# Reading a minibinder interface on a streptococcal transcobalamin-like domain

The target is a transcobalamin-like C-terminal domain-containing protein from Streptococcus, and the sequence here may be just one domain of it.

Target sequence: MKKMLKPVILASSLFLLAACAKDDANKKPEADEVKVTVSVKPEGEKADKKEVIVDQDDSVLEALDEAFDVEDDNGFVTEIEGHKQDPAKNLYWMYKVNGKMANKGAEENIVKDGDKIEFYQEVSN

Starting 64-residue binder: SNMIKKIIKIILKILKNMKKELDDIEEETKKSEGKDEELLEIINDIKISIFISQIKLRALKRMQ

Predicted starting complex, target first:
């Protein structure tokens, strides 16, 4: 019991956890949820891309914050994953939705299912 | 300086009001028979410029 059952119990627990994690990773959004893609490209670095499930009335900012560590000023993004804007270099966080330049703050922009959201640092002259 | 911060706040208020008016104009343009696609594109371009200016002005305000 004690020696044999300990190894078997541990192995069974790991198997169940792996199965649960696998199912969660492939889960489809529920009826009032949407799935979006969020990518973040800091200056001089590769883009990091994640898929997230959020509520259908959530903003671009909420989708970004679900995927990455974000700081904002009243809905205007100032820092993502420790990468701050730098006004001295005219370097700011900007974003596109489905390849189109945003015309409003991320808090004001409501996501749609299948949206591809791209945040990037760019020198804006 | 306190003067510069005050000026920035005034400009941000103007830009916010401009965006609101452009949103209203855009809505009315879309309702009009014979909707002008060129005008709607120009309105969108102006709104993008306003958004970029708001980003820069908010960053400058934080430095004051």
């Amino acid at each position: 019991m004690k020696k044999m059952l300990k190894p078997v119990i541990l192995a069974s627990s790991l198997f169940l956890l792996a199965a649960c994690a696998k199912d969660d990773a492939n889960k489809k959004p529920e009826a009032d949820e949407v799935k979006v893609t969020v990518s973040v490209k800091p200056e001089g670095e590769k883009a990091d891309k994640k898929e997230v499930i959020v509520d259908q009335d959530d903003s671009v900012l909420e989708a970004l914050d679900e995927a990455f560590d974000v700081e904002d000023d009243n809905g205007f993004v100032t820092e993502i994953e420790g990468h701050k804007q730098d006004p001295a270099k005219n370097l700011y966080w900007m974003y596109k939705v489905n390849g189109k330049m945003a015309n409003k703050g991320a808090e004001e922009n409501i996501v749609k299912d299948g949206d591809k959201i791209e945040f990037y640092q760019e020198v804006s002259n | 300086s306190n003067m510069i911060k005050k000026i920035i706040k005034i400009i941000l208020k103007i830009l916010k009001n401009m965006k609101k008016e452009l949103d209203d104009i855009e809505e009315e343009t879309k309702k009009s028979e014979g909707k002008d696609e060129e005008l709607l594109e120009i309105i969108n371009d102006i709104k993008i410029s306003i958004f970029i200016s708001q980003i820069k002005l908010r960053a400058l305000k934080r430095m004051q």

The target's site is mostly strands and loops. The strands supply D73, F76 and the stretch from Y92 to Y95, the loops add Q85, P87, M101 to G105 and S124, and a helix contributes E108. The binder lays its second helix across this surface, while its first helix reaches K104 and E108 through K19.

All structures and binding changes described here are computational predictions, not experimental observations.

## 1. F51L and K56R

Both substitutions fall in the binder's second helix. F51 nestles among the target's F76, Y95 and M101 to G105, while K56 rests against Y92 and hydrogen-bonds to the S124 backbone. The variant ranks far lower than the starting design and cannot be placed reliably on the target. Losing such a well-surrounded ring is a plausible cause, but the two effects cannot be separated.

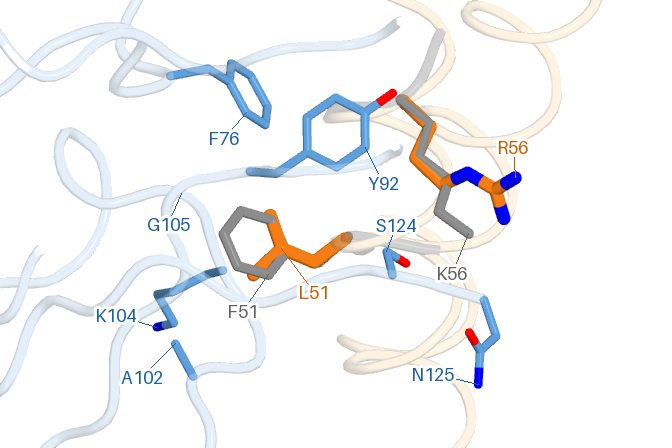
F51L and K56R near F76, Y92, K104 and S124, with old side chains in gray, new ones in orange and target residues in blue. Only one of the repeated predictions is pictured each time, with dashes for its possible hydrogen bonds; the discussion ignores those that don't recur across predictions.

## 2. I48W and R58H

The binder's I48 lies against the target's M101 and N103, and R58 touches F76 while forming a salt bridge with D73. Together, these substitutions are expected to reduce affinity. W48 reaches M94 as well, and H58 trades the salt bridge for hydrogen bonds to D73. F51 loses touch with Y95 and G105, so the bulky tryptophan may be unseating its neighbor.

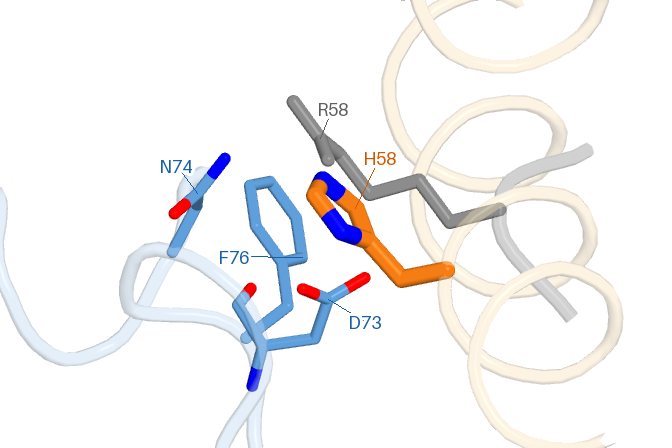
R58H beside the target's D73, N74 and F76.

## 3. R62F

Near the binder's C-terminus, R62 leans on the target's D73 without forming a salt bridge. Phenylalanine here is predicted to boost binding, and this variant becomes the running best. F62 touches the same aspartate, so the contacts do not explain the gain. Perhaps a rigid ring covers this edge better than a flexible, unpaired charge.

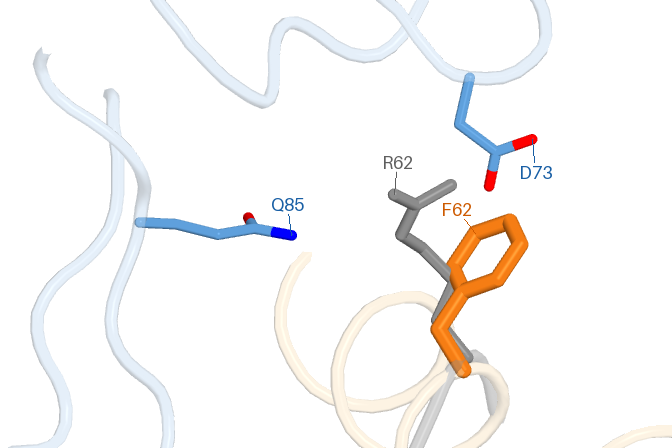
R62F with the target's D73 and Q85.

## 4. F51A

This substitution alone cuts the binder's F51 to a methyl group, removing the ring that meets the target's F76, Y95 and A102 to G105. The modelled interaction gets much weaker, and no dependable binding arrangement emerges. The ring probably anchors the helix between the strands and the loop, a space alanine cannot fill.

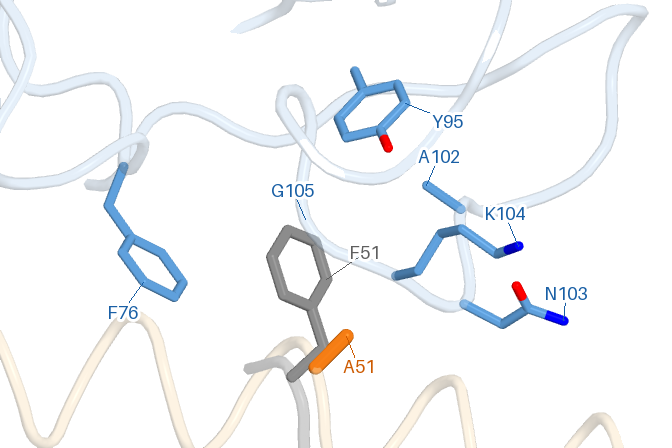
F51A among the target's F76, Y95 and A102 to G105.

## 5. I55Q

One helical turn beyond F51, the binder's I55 makes hydrophobic contact with the target's F76 and Y92. Glutamine is favored by the calculation and joins F62 in the running best. Q55 hydrogen-bonds to Q85 and to the backbones of V77 and W93, and also touches M94. Its amide appears to satisfy polar groups that isoleucine cannot, outweighing the loss of the binder's K56 contacts with S124.

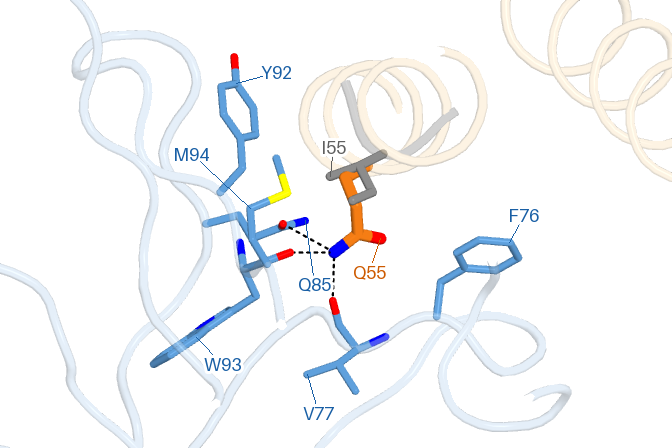
I55Q surrounded by the target's F76, V77, Q85, Y92, W93 and M94.

## 6. K61E

In the running best, the binder's K61 forms a salt bridge with the target's D73. Reversing its charge is predicted to diminish binding. E61 puts one carboxylate near another, and the binder's R58 also loses some contact with D73. Replacing attraction with repulsion is the likely cost.

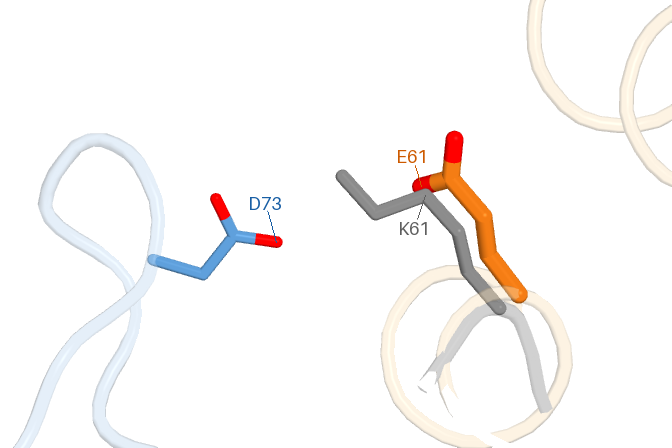
K61E next to the target's D73.

## 7. I48N

Asparagine offers a polar group of similar size where the binder's I48 meets the target's M101 and N103. This variant ranks lower. N48 still touches M101 and gains a hydrogen bond to N103, but F51 loses its M101 contact. Isoleucine's shape and hydrophobic surface seem to be worth more than the new bond.

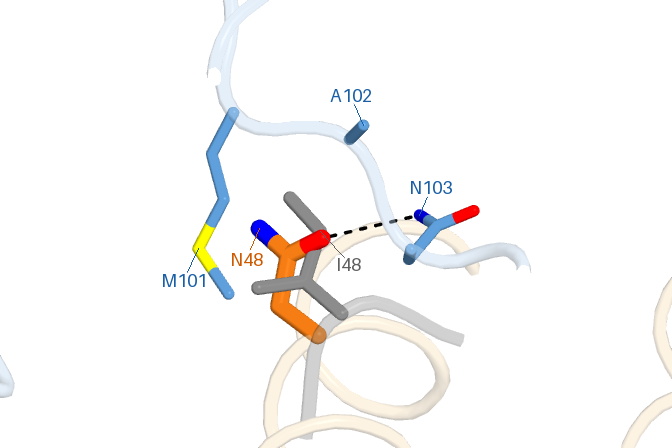
I48N against the target's M101, A102 and N103.

## 8. I52V and Q55M

The binder's I52 sits on the target's M94 and M101, while Q55 holds its hydrogen bonds to V77, Q85 and W93. The pair is strongly disfavored by the calculation. The shorter V52 only grazes the methionines, and M55 settles against F76, Y92 and M94 with none of glutamine's hydrogen bonds. Losing that polar network probably hurts, though the thinner packing at 52 may contribute.

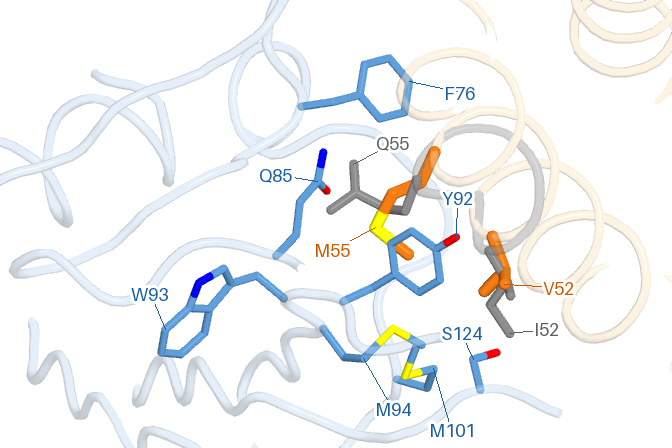
Q55M and I52V with the target's F76, Q85, Y92, W93, M94 and M101.

## 9. Q54N and R58H

The binder's Q54 and R58 both touch the target's F76, and R58 also pairs with D73. Predicted affinity is essentially unchanged, so the running best stays. N54 keeps the F76 contact, while H58 touches both target residues and hydrogen-bonds to D73. A hydrogen bond may be able to stand in for the salt bridge, which points toward I48W as the liability in variant 2, although the background differs.

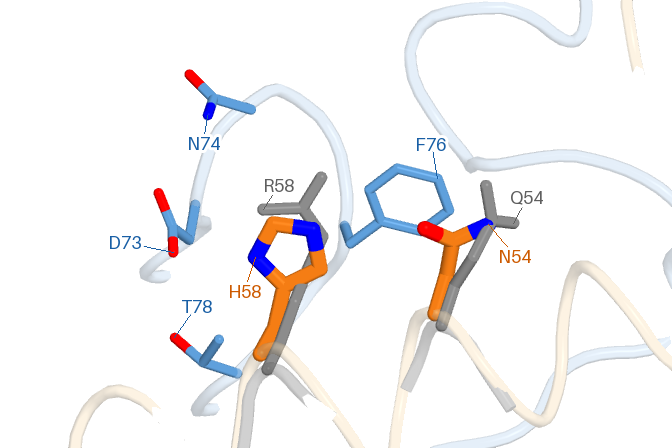
R58H and Q54N near the target's D73, N74, F76 and T78.

## 10. R58Q

Here the binder's R58, which spans the target's D73 and F76, alone becomes a neutral amide. The modelled interaction gets weaker. Q58 retains F76 but no longer engages D73 at all. Set beside the histidine result, this suggests that the position needs some polar link to the aspartate, though not necessarily a salt bridge.

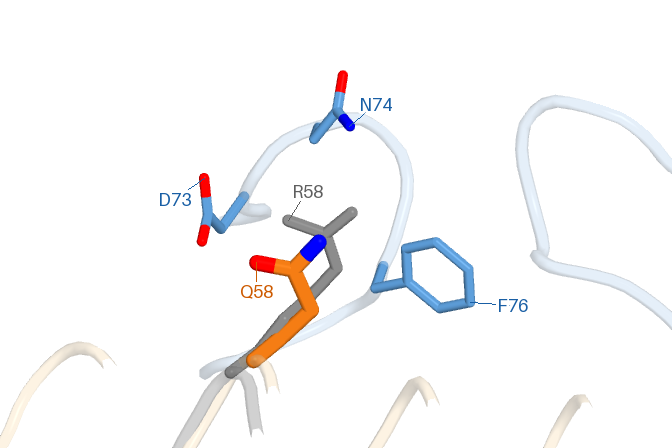
R58Q with the target's D73, N74 and F76.

## 11. K47L and I52A

The binder's K47 lies along the target's N103, and I52 covers M94 and M101. These substitutions are expected to reduce affinity. L47 preserves the N103 contact, but A52 reaches only M94, and F51 also loses M101. Uncovering that methionine is a reasonable explanation, although an effect from removing the lysine cannot be excluded.

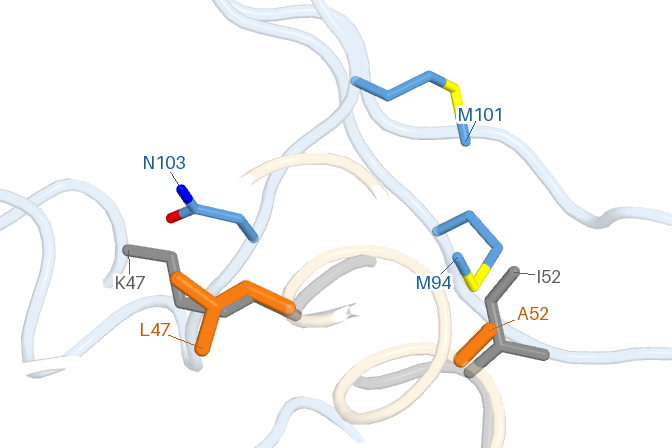
I52A and K47L near the target's M94, M101 and N103.

## 12. K61R

Arginine keeps the positive charge with which the binder's K61 pairs with the target's D73. The variant ranks lower than the running best. R61 still makes the salt bridge and no contact is lost, so the contacts offer no explanation. Charge alone evidently does not capture the preference for lysine.

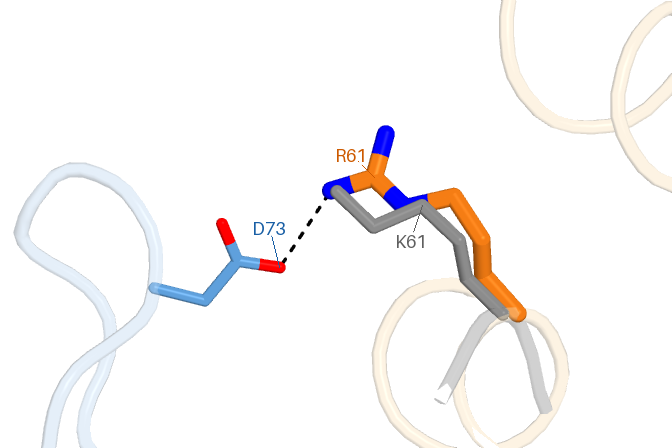
K61R beside the target's D73.

## 13. I48L and K61E

This variant moves the branch point of the binder's I48, which touches the target's M101 and N103, and again reverses K61, the partner of D73. It is predicted to diminish binding greatly. E61 faces a like charge, L48 loses N103, and F51 loses M101 and A102. The drop exceeds that for K61E alone, suggesting that even an isomer at 48 disturbs the packing around F51.

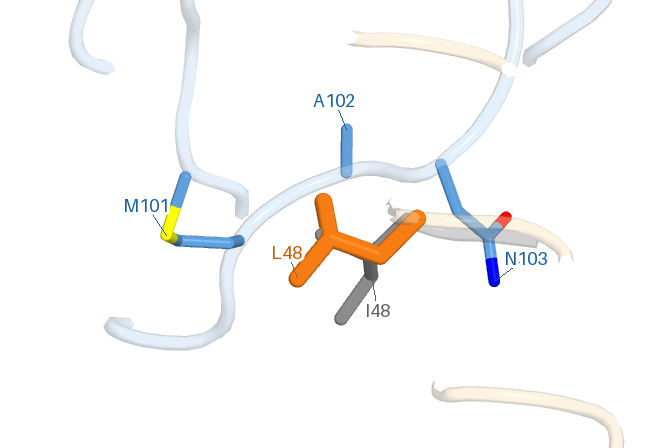
I48L against the target's M101, A102 and N103.

## 14. K19E and I52V

On the binder's first helix, K19 forms a salt bridge with the target's E108 but also sits near the like-charged K104. On the second, I52 contacts M94 and M101. The variant ranks about level with the running best and is not carried forward.

E19 now lies near the like-charged E108, but the binder's K16 takes over the salt bridge, which may compensate. V52 keeps M94. Valine's apparent tolerance here makes Q55M the likelier source of the loss in variant 8.

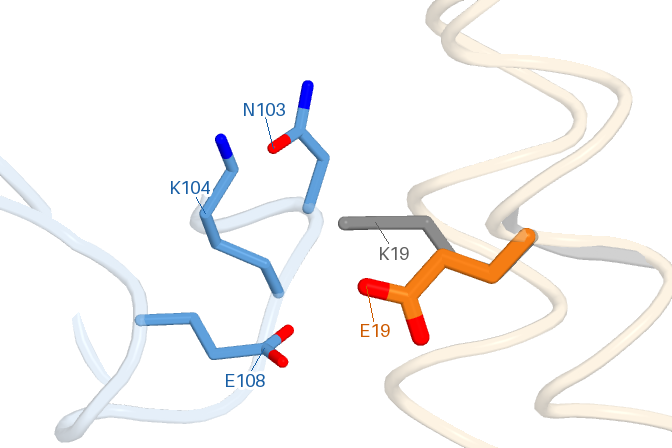
K19E near the target's N103, K104 and E108.

## 15. Q54I

A β-branched hydrophobic residue replaces the binder's Q54, which rests against the target's F76. The calculation strongly disfavors it and gives no trustworthy docked structure, leaving no contacts to interpret. Since glutamine and asparagine both fit here, the position may need a polar tip or lack room for branching close to the backbone.

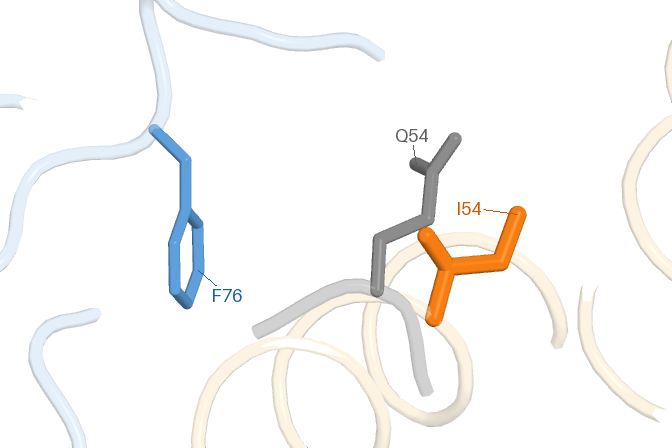
Q54I beside the target's F76.

## 16. F51H and F62H

Two binder phenylalanines become histidine: F51, enclosed by the target's F76, M94, Y95 and M101 to G105, and F62, now touching D73 and T78. The modelled interaction gets far weaker, and the binder's placement becomes uncertain. Given the alanine result, a smaller, polar ring at 51 is the main suspect, but F62H may share the blame.

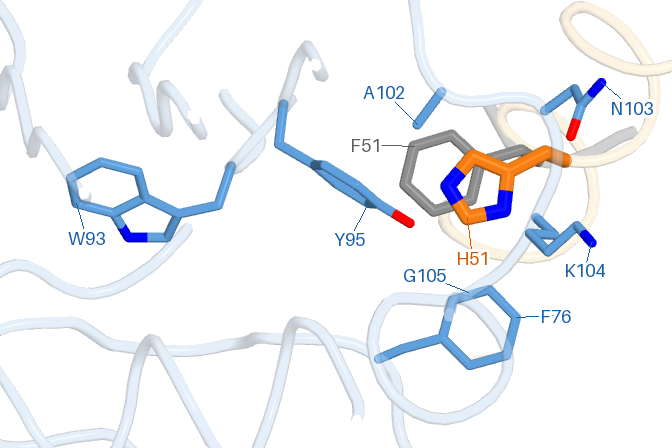
F51H among the target's F76, W93, Y95 and A102 to G105.

## 17. Q54N and M63A

Both side chains get shorter: the binder's Q54, against the target's F76, and M63, against P87. The pair is expected to enhance affinity and becomes the running best. N54 keeps F76, A63 barely brushes P87, and the backbone of Q55 gains a hydrogen bond to Q85.

Trimming may let the helix seat better. However, that bond also appeared with Q54N in variant 9 without a net gain, so neither substitution can take sole credit.

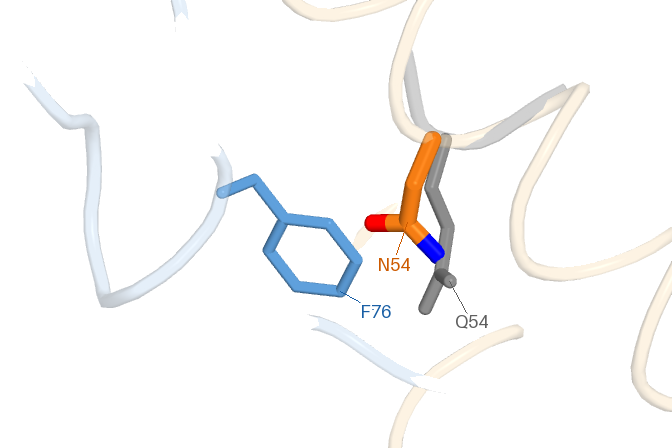
Q54N next to the target's F76.

## The final design

The overall best is variant 17, which carries Q54N, I55Q, R62F and M63A. It ranks far higher than the starting design, and its interface is predicted with confidence.

Final sequence: SNMIKKIIKIILKILKNMKKELDDIEEETKKSEGKDEELLEIINDIKISIFISNQKLRALKFAQ

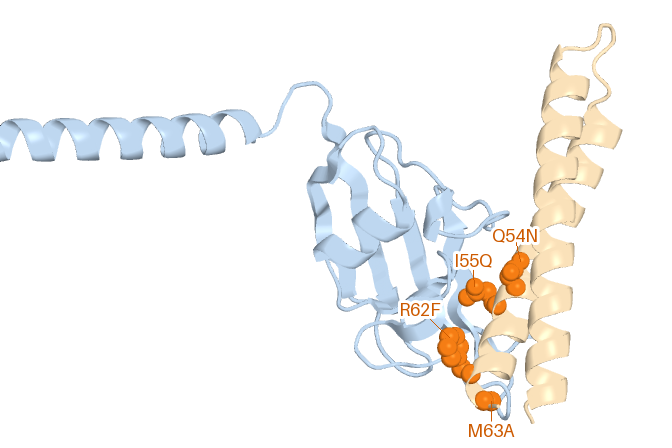
The final complex, with the target in pale blue, the binder in pale orange and side chains that differ from the start as orange spheres.

## What this target wants from a binder

The predictions favor a helix anchored by phenylalanine at binder position 51, between the target's F76, Y95 and the M101 to G105 loop. Isoleucine at 48 and isoleucine or perhaps valine at 52 suit the neighboring methionines. At 55 they favor glutamine, whose amide reaches Q85 and the V77 and W93 backbones, and at 54 a polar amide beside F76.

Around the target's D73, the preferred binder residues are lysine at 61, phenylalanine at 62 and a side chain at 58 that bonds to the aspartate, either arginine or possibly histidine. Alanine at 63 is favored in combination with asparagine at 54.

The calculations argue against shrinking the ring at 51, reshaping 48, placing isoleucine at 54 or giving up the hydrogen bonds at 55. They also disfavor losing the link from 58 to D73, and putting either glutamate or arginine at 61.